Interviewer: The target is a cyanobacterial protein containing an MgtE magnesium transporter intracellular domain: MSPYEENILTFVYILQTQPELLTAQDRTDVLELLATLPDDVEEISNAIALWYETRPQILDAILNMPIEDLDSLRAAGGRSTPITGAESKEMIENSVTQSRDSKKSDSSSSSTKKE

The starting antibody Fv is: VH: DVQLQESGPSLVKPSQTLSLTCSVTGDSSTNDFWSWIRKFPGNRLEYMGYVIADGSSSYNPSLKSRISITRDTSKNQYYLDLNSVTTEDTATYYCANRPPDYWGQGTLVTVSA VL: DIVLTQSPATLSVTPGNSVSLSCRASQSLYFGRHWYQQKSHESPRLLIKFISLLFSGIPSRFSGSGSGTDFTLSINSVETEDFGMYFCQQSRRYLHTFGGGTKLEIK

In silico complex, binder last:
């Protein structure tokens, strides 16, 4: 897994697990930022890092991410083909919009243990 | 652009408190992380800690019992207090933003009896 | 904590030649690696941010690469103004740590 993929996956993880760290304006800013970027993993990674490094609570969550959570990100990212720039944008966009959904406690479908 | 300037004593006696001031001029200084970093004789750099705009701070665990980093936003100044110094605290002290994009000129502080 | 080991400690080079400086981390650290230059009587200057992103105003002869534990700063065609100390830094884990430095000197 490249360092750029790792950064993108870390950001997605924070968006999914700690959505309260982003304000409504933050979410809008991320979507607008992505719309300006090419489908290039390195450029996307650098842009999101420049964006979040000025936002102390988000930066702090990224810097304090436990090693075991990073290992889980490596397994998820490393078990498939490398993510593309387009996939990176989609993952970030989906995480931002799902978080605004607010009550995603357990949307249905998925899990094998229903029933 | 941002400019940073360290000020304070160049000589401190063992067991006293080392107190330094970082004065920041230029744009966008109120919402950033502000850090203290020191360079020991022999070129070893040590990140000491930071303070952010809301006044919260985070410290190097090796210093946590002796260090305080604070701010006065009305003066655009950031402060380092390091208690109970020994000769091992002799170093050049820098203030910087985070990650350090802008560094002060540095001030050499010697701890000597 | 995270130890960054820089090698070599001193690198002698004739201007015009190319060099590579190594920074090895004690753990895999993917993102959040930076390189600084410090010349005599000056403060450190950021050269490269995020492994390979060239900082504003830095000549394109500087480049960075790496992943996992191993990171490299490359200088293509060294100029006389490039001599001095070089430090790597990690900001991926709290607290940030620096390498011990590599001195680049004229051969």
């Amino acid at each position: 897994m490249s360092p750029y993929e790792e950064n993108i996956l870390t950001f997605v993880y924070i968006l999914q697990t700690q959505p309260e760290l982003l304000t409504a304006q933050d979410r809008t800013d991320v979507l607008e930022l992505l719309a300006t970027l090419p489908d290039d993993v390195e450029e996307i990674s650098n842009a999101i890092a420049l964006w979040y490094e000025t936002r102390p609570q988000i930066l702090d969550a990224i810097l304090n991410m436990p090693i075991e959570d990073l290992d889980s990100l490596r397994a998820a990212g490393g078990r498939s083909t490398p993510i593309t720039g387009a996939e990176s944008k989609e993952m970030i966009e989906n995480s931002v919009t799902q978080s605004r959904d607010s009550k995603k406690s357990d949307s249905s479908s998925s899990s094998t243990k229903k029933e | 652009d941002v400019q940073l300037q360290e000020s304070g004593p160049s000589l401190v006696k063992p067991s006293q408190t080392l107190s330094l001031t970082c004065s920041v001029t230029g744009d966008s200084s109120t919402n950033d992380f502000w850090s203290w970093i020191r360079k020991f004789p022999g070129n070893r750099l040590e990140y000491m800690g930071y303070v952010i705009a809301d006044g919260s701070s985070s410290y190097n665990p090796s210093l946590k019992s002796r260090i305080s980093i604070t701010r006065d936003t009305s003066k655009n100044q950031y402060y380092l207090d390091l208690n109970s110094v020994t000769t091992e605290d002799t170093a050049t002290y820098y203030c910087a933003n985070r990650p350090p994009d802008y560094w002060g000129q540095g001030t050499l502080v010697t701890v000597s009896a | 904590d995270i130890v960054l080991t820089q090698s070599p400690a001193t690198l002698s080079v004739t201007p015009g030649n190319s060099v590579s400086l190594s920074c090895r981390a004690s753990q895999s650290l993917y993102f959040g690696r930076h390189w600084y230059q410090q010349k005599s009587h000056e403060s450190p200057r950021l050269l490269i941010k995020f492994i390979s992103l060239l900082f504003s105003g830095i000549p394109s002869r500087f480049s960075g690469s790496g992943s996992g534990t191993d990171f490299t700063l490359s200088i293509n065609s060294v100029e006389t103004e490039d001599f001095g100390m070089y430090f790597c830094q990690q900001s991926r884990r709290y607290l940030h740590t620096f390498g011990g430095g590599t001195k680049l000197e004229i051969k």

Where do they meet?

Designer: On a mostly helical face, around Pro3 to Asn7 and Glu42 to Arg74. Antibody residues carry H: or L: and are numbered sequentially along each chain; target residues have no prefix. All structures, and all verdicts on whether binding rises, falls or holds, are computed rather than measured.

Interviewer: The first step puts glycine in place of L:Ser28, aspartate in place of both L:Tyr30 and L:Ser52, and leucine in place of L:Phe50. What happens?

Designer: L:Ser28 grazes Arg74, L:Tyr30 rests on Glu6, L:Phe50 covers Ala49 and Leu50, and L:Ser52 hydrogen-bonds to Tyr4 and Glu42. The variant badly underperforms the baseline, our running best, in silico. No reliable pose emerges, perhaps because both aspartates would face glutamates.

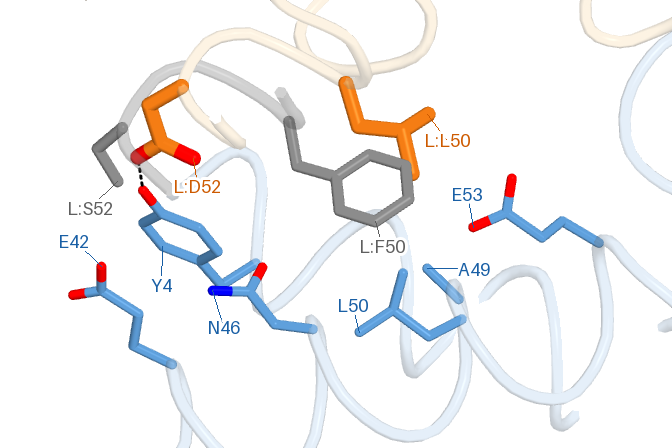
Leucine at L:50 and aspartate at L:52 near Tyr4, Glu42, Ala49 and Leu50, with old side chains gray, new ones orange and target residues blue. In every panel, a dashed line is a polar contact in that particular model; some don't hold up in repeat predictions, and the text doesn't count them.

Interviewer: What about arginine in place of L:Tyr30, leucine for L:Phe31, glycine for L:Phe50 and threonine for L:Ile51?

Designer: L:Phe31 nestles among Pro3, Tyr4, Asn7 and Ala49, and L:Ile51 meets Pro3. This too underperforms heavily, with no dependable placement. Removing three rings at once probably costs too much packing.

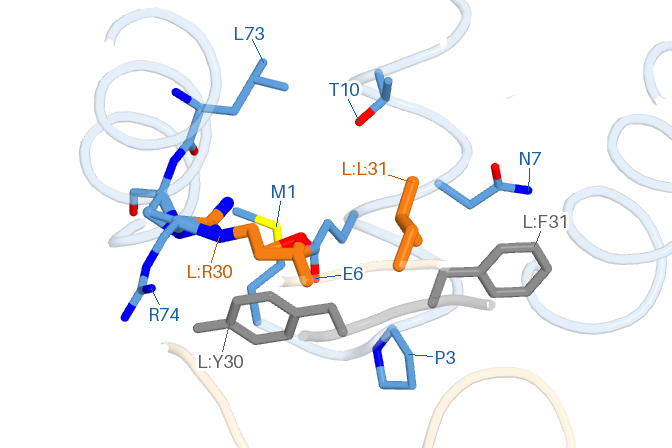
Arginine at L:30 and leucine at L:31 near Pro3, Glu6 and Asn7.

Interviewer: And asparagine in place of both H:Asp54 and L:Tyr94?

Designer: The aspartate has no stable contact; the tyrosine brushes Leu63 and Asn64. The pair outperforms in silico and becomes the baseline. H:Asn54 reaches Gln57, L:Asn94 grazes Asn64, and H:Phe33 and H:Tyr50 gain Leu63. Shedding a negative charge may suit this acidic surface, though neither substitution is isolated.

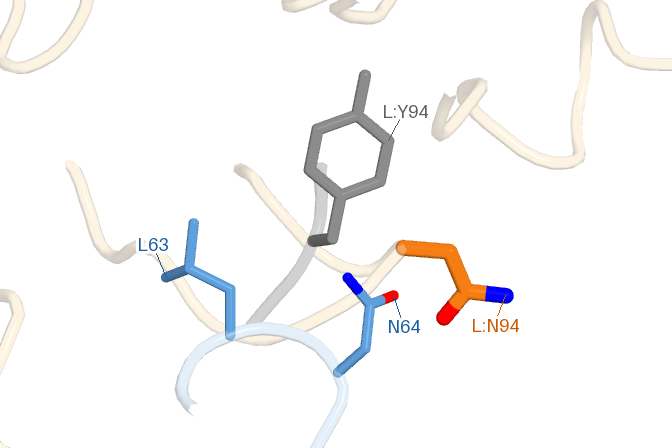
Asparagine at L:94 beside Leu63 and Asn64.

Interviewer: Next, threonine in place of H:Ala53, tyrosine for H:Ser58 and leucine for H:Arg98?

Designer: H:Ala53 is off the interface, H:Ser58 skims Asn64, and H:Arg98 skims Glu53 and Leu59. It underperforms by a wide margin. Only the leucine reaches the target, faintly at Leu63, while H:Tyr50 loses Asp60 and Asn64. Giving up a positive charge near Glu53 may contribute.

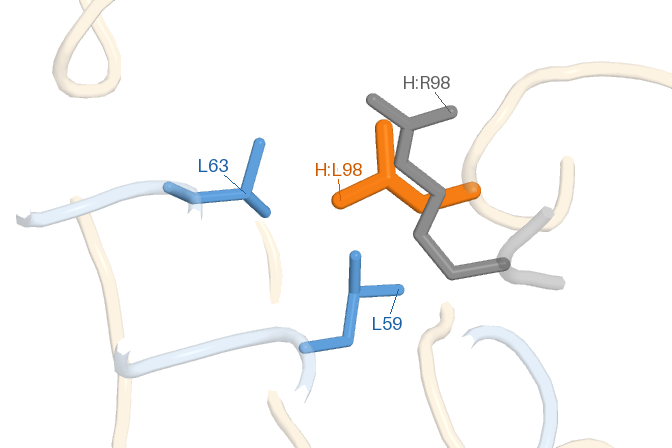
Leucine at H:98 with Leu59 and Leu63.

Interviewer: Alanine in place of L:Tyr30, serine for L:Gly32 and tyrosine for L:His96?

Designer: L:Tyr30 now lies against Glu6, Asn7 and Thr10, L:Gly32 has no regular partner, and L:His96 sits on Leu63. The trio outperforms and is carried forward. The pose shifts, leaving all three new residues lightly touching Leu63. L:Ser91 gains Leu63, L:Phe50 gains Leu50, and L:Asn94 hydrogen-bonds to Asp60, which H:Tyr50 releases. Reseating may matter more than any single side chain.

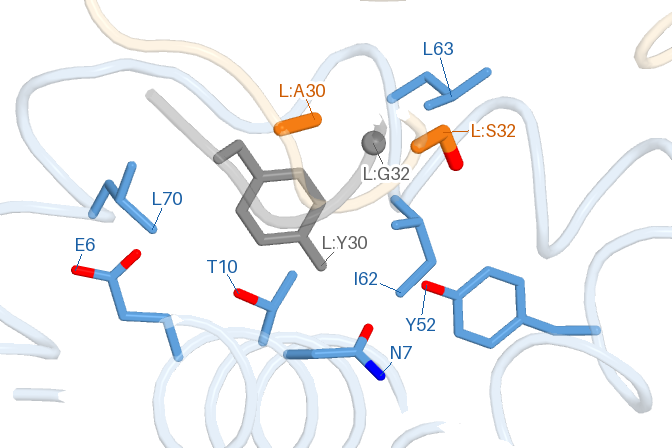
Alanine at L:30 and serine at L:32 with Glu6, Asn7, Thr10 and Leu63.

Interviewer: Glycine in place of H:Asp32, isoleucine for both H:Phe33 and L:Leu53, and asparagine for H:Ile52?

Designer: All three heavy-chain residues touch Pro56, the aspartate only faintly, and H:Phe33 also covers Leu59. L:Leu53 meets Asn46 and Leu50. In silico this outperforms, giving a new baseline. H:Ile33 keeps Pro56 and L:Ile53 keeps both partners, but the other two disengage and L:Asn94 loses its Asp60 bond. Contacts don't explain the gain; removing another acid might.

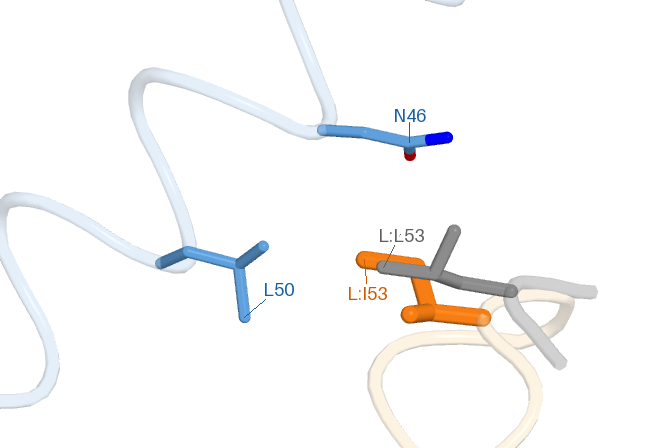
Isoleucine at L:53 beside Asn46 and Leu50.

Interviewer: Leucine in place of L:Phe50, glutamine for L:Ile53, asparagine for L:Arg93 and histidine for L:Asn94?

Designer: L:Phe50 spans Ala49, Leu50 and Glu53, L:Arg93 bonds backbone to backbone with Leu63, and L:Asn94 leans on Asp60 and Leu63. The result underperforms severely. The backbone bond survives and histidine bonds to Asn64, but leucine misses Glu53 and glutamine misses Asn46. Thinner cover on that helix is a plausible cause.

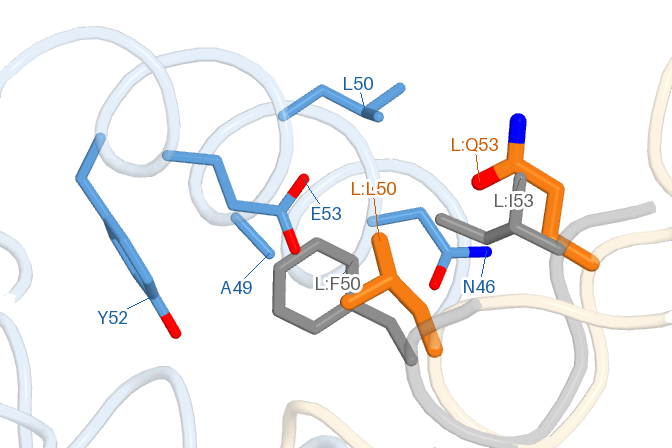
Leucine at L:50 and glutamine at L:53 with Asn46, Ala49, Leu50 and Glu53.

Interviewer: Valine in place of H:Ser29, leucine for H:Arg98 and isoleucine for L:Phe31?

Designer: H:Ser29 stands clear, H:Arg98 now forms a salt bridge with Asp60, and L:Phe31 holds its four partners. This step greatly underperforms. H:Leu98 finds Leu63 but cannot replace the bridge, and L:Ile31 falls short of Ala49. Both losses probably count.

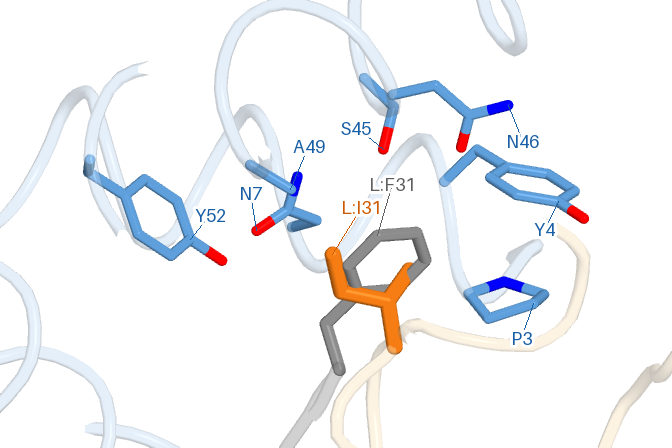
Isoleucine at L:31 among Pro3, Tyr4, Asn7 and Ala49.

Interviewer: Isoleucine in place of H:Asn31, leucine for L:Phe50, asparagine for L:Ser52 and tyrosine for L:Arg92?

Designer: H:Asn31 brushes Glu53, Thr54 and Pro56, and L:Ser52 bonds to Tyr4. L:Arg92 bonds to the Met65 backbone and rests on Ile67. The set underperforms by a long way. In a shifted pose, L:Asn52 bonds to Glu42 and Asn46, L:Tyr92 keeps only Ile67, and L:Leu50 only Ala49. L:Phe31 loses Pro3, Tyr4 and Ala49, suggesting that both aromatic anchors are disrupted.

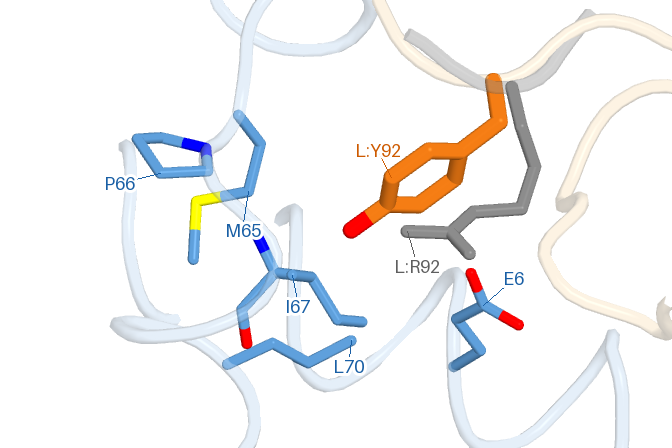
Tyrosine at L:92 near Met65 and Ile67, with the old binder laid onto the new pose.

Interviewer: Serine in place of H:Asn31, tyrosine for H:Ser58 and isoleucine for L:Phe31?

Designer: H:Ser58 is now out of contact, and the other two sit as before. The baseline stays, as this underperforms in silico. H:Ser31 only grazes Pro56, H:Tyr58 finds no partner, and L:Ile31 again misses Ala49. A new L:Arg92 bridge to Glu6 apparently cannot offset losses that include the Asp60 bridge.

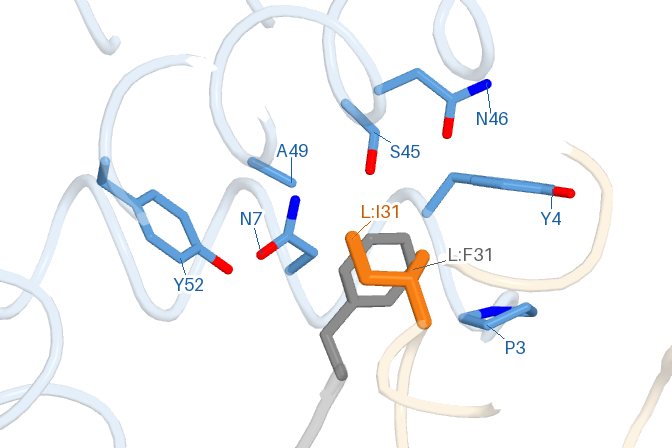
Isoleucine at L:31 with Pro3, Tyr4, Asn7 and Ala49.

Interviewer: Leucine in place of L:Lys49, tryptophan for L:Ile53 and methionine for L:Ser91?

Designer: The framework lysine pairs with Glu53, L:Ile53 meets Asn46 and Leu50, and L:Ser91 abuts Leu63. Together they underperform drastically, and the complex cannot be modelled with confidence. The lost salt bridge or crowding by two larger residues could be responsible.

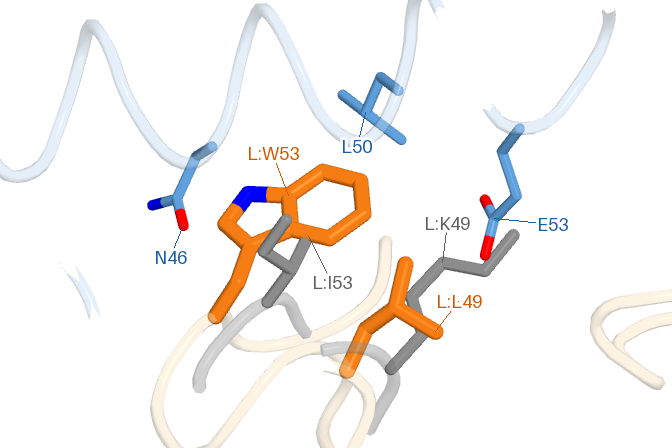
Leucine at L:49 and tryptophan at L:53 near Asn46, Leu50 and Glu53.

Interviewer: Threonine in place of L:Ser32, lysine for both L:Phe50 and L:Arg93, and arginine for L:Tyr96?

Designer: L:Ser32 and L:Tyr96 skim Leu63, L:Arg93 holds its backbone, and L:Phe50 covers Ala49, Leu50 and Glu53. This underperforms sharply, leaving the pose uncertain. Even on an acidic target, positive charges probably fit poorly against leucines.

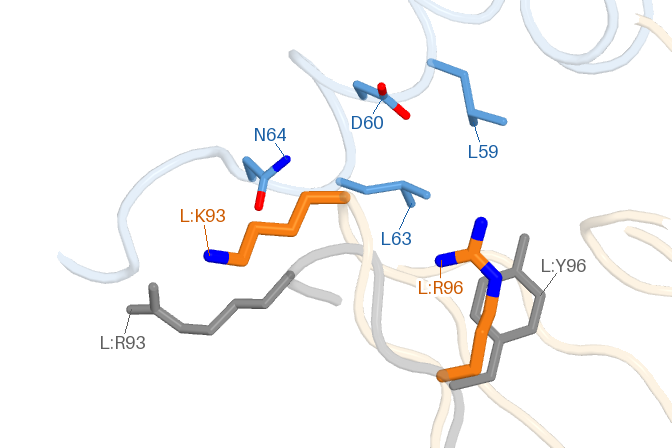
Lysine at L:93 and arginine at L:96 near Asp60 and Leu63, with the variant laid onto the earlier pose.

Interviewer: Just tyrosine in place of H:Ser58 and isoleucine for L:Phe31?

Designer: The serine is free; the ring meets Pro3, Tyr4, Asn7 and Ala49. In silico, the pair underperforms. Tyrosine stays out of reach and isoleucine loses Ala49, while L:Phe50 slips off Leu50 and L:Ser91 off Leu63. The ring may help seat its neighbours.

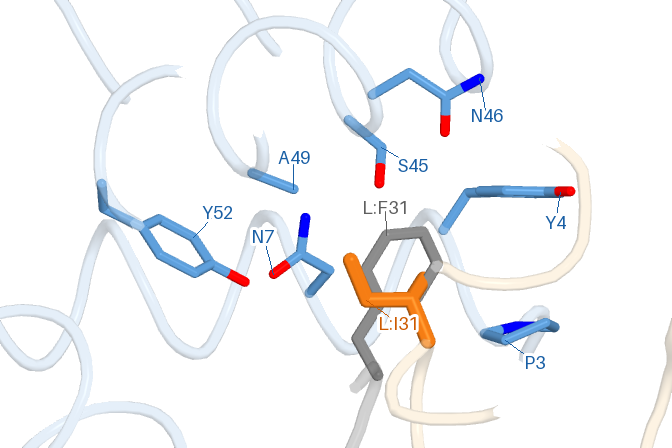
Isoleucine at L:31 near Tyr4, Asn7 and Ala49.

Interviewer: And valine in place of L:Leu29, with isoleucine for L:Phe31?

Designer: L:Leu29 lightly touches Glu6, Leu70 and Arg74. This also underperforms. Valine disengages, and the same three contacts vanish. Every L:Ile31 variant also loses the contact between H:Pro99 and Glu53, which implicates isoleucine, although it never appears alone.

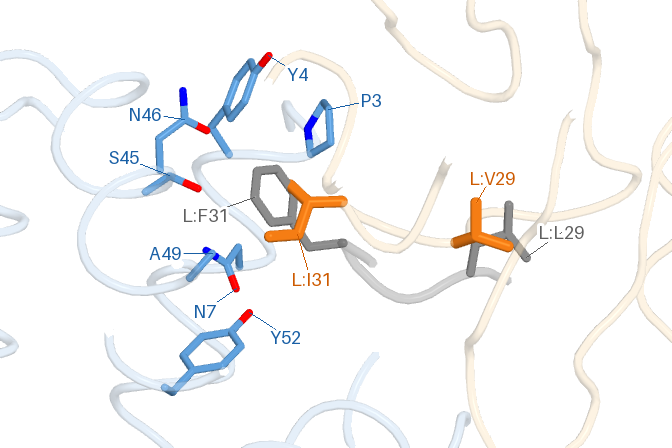
Valine at L:29 and isoleucine at L:31 with Pro3, Tyr4, Asn7 and Ala49.

Interviewer: Arginine in place of H:Ile33, tyrosine for L:Phe31 and leucine for L:Ile53?

Designer: These cover Pro56, the pocket by Tyr4, and Asn46 with Leu50, respectively. The combination underperforms in silico. Yet all three keep their partners, and tyrosine adds Ser45 and hydrogen bonds to Asn46. Contacts don't account for it, though burying polar groups may carry a cost.

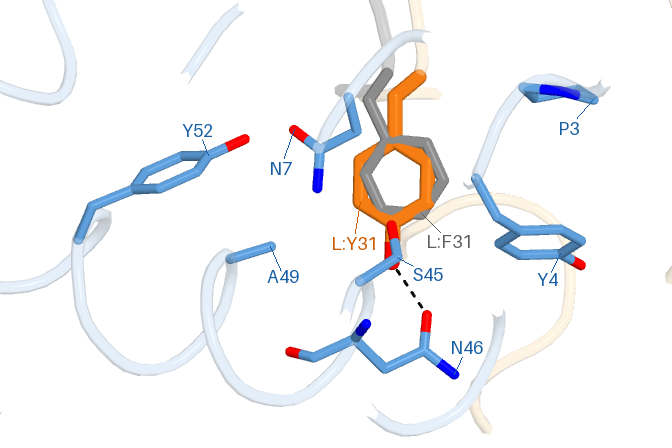
Tyrosine at L:31 with Tyr4, Ser45, Asn46 and Ala49.

Interviewer: Glutamine in place of H:Ile33, aspartate for H:Asn52, leucine for L:Ile53 and tyrosine for L:Asn94?

Designer: H:Asn52 has no lasting contact, L:Asn94 rests on Asp60 and Leu63, and the isoleucines sit as before. It underperforms substantially. Glutamine keeps Pro56, but leucine loses Leu50, and tyrosine merely brushes Leu63 and Asn64. Looser packing and an added acid are possible reasons.

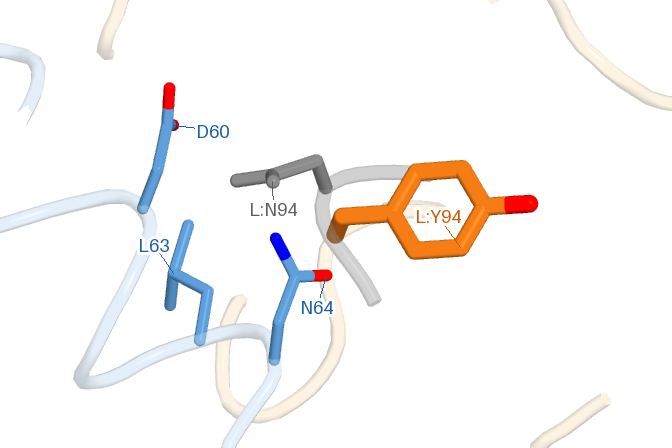
Tyrosine at L:94 near Asp60, Leu63 and Asn64.

Interviewer: Which design comes out best?

Designer: The baseline from step six, which also carries the substitutions of steps three and five. It far outperforms the start in silico, with a confidently predicted interface: VH: DVQLQESGPSLVKPSQTLSLTCSVTGDSSTNGIWSWIRKFPGNRLEYMGYVNANGSSSYNPSLKSRISITRDTSKNQYYLDLNSVTTEDTATYYCANRPPDYWGQGTLVTVSA VL: DIVLTQSPATLSVTPGNSVSLSCRASQSLAFSRHWYQQKSHESPRLLIKFISILFSGIPSRFSGSGSGTDFTLSINSVETEDFGMYFCQQSRRNLYTFGGGTKLEIK

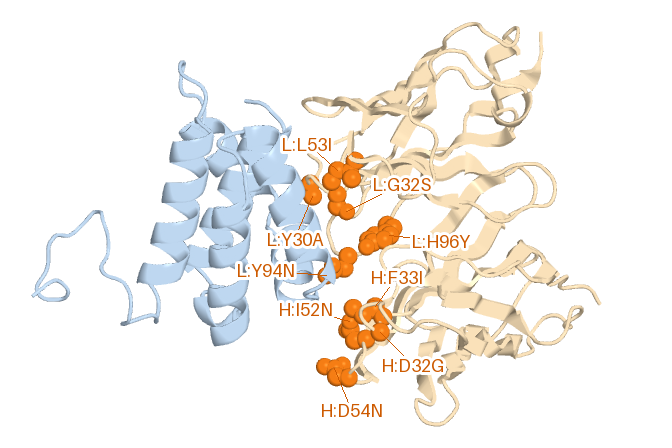
The final complex, target pale blue and binder pale orange, with side chains that differ from the start as orange spheres.

Interviewer: So what does this target want?

Designer: The predictions favor phenylalanine at L:31, between Tyr4 and Ala49, and at L:50, over Ala49, Leu50 and Glu53. Isoleucines at L:51, L:53 and H:33 cover Pro3, Leu50 and Pro56, and L:Ser52 bonds to Tyr4. Positive charge is favored where it has a partner: L:Lys49 with Glu53, H:Arg98 with Asp60. Small L:Ser91 and L:Asn94 fit against Leu63, while L:Arg92 and L:Arg93 bond to the target backbone.

They disfavor shrinking either ring, breaking those salt bridges, adding acids, and putting bulk or charge against Leu50 and Leu63. Because substitutions come in groups, each preference is an inference, and extra contacts alone do not ensure stronger predicted binding.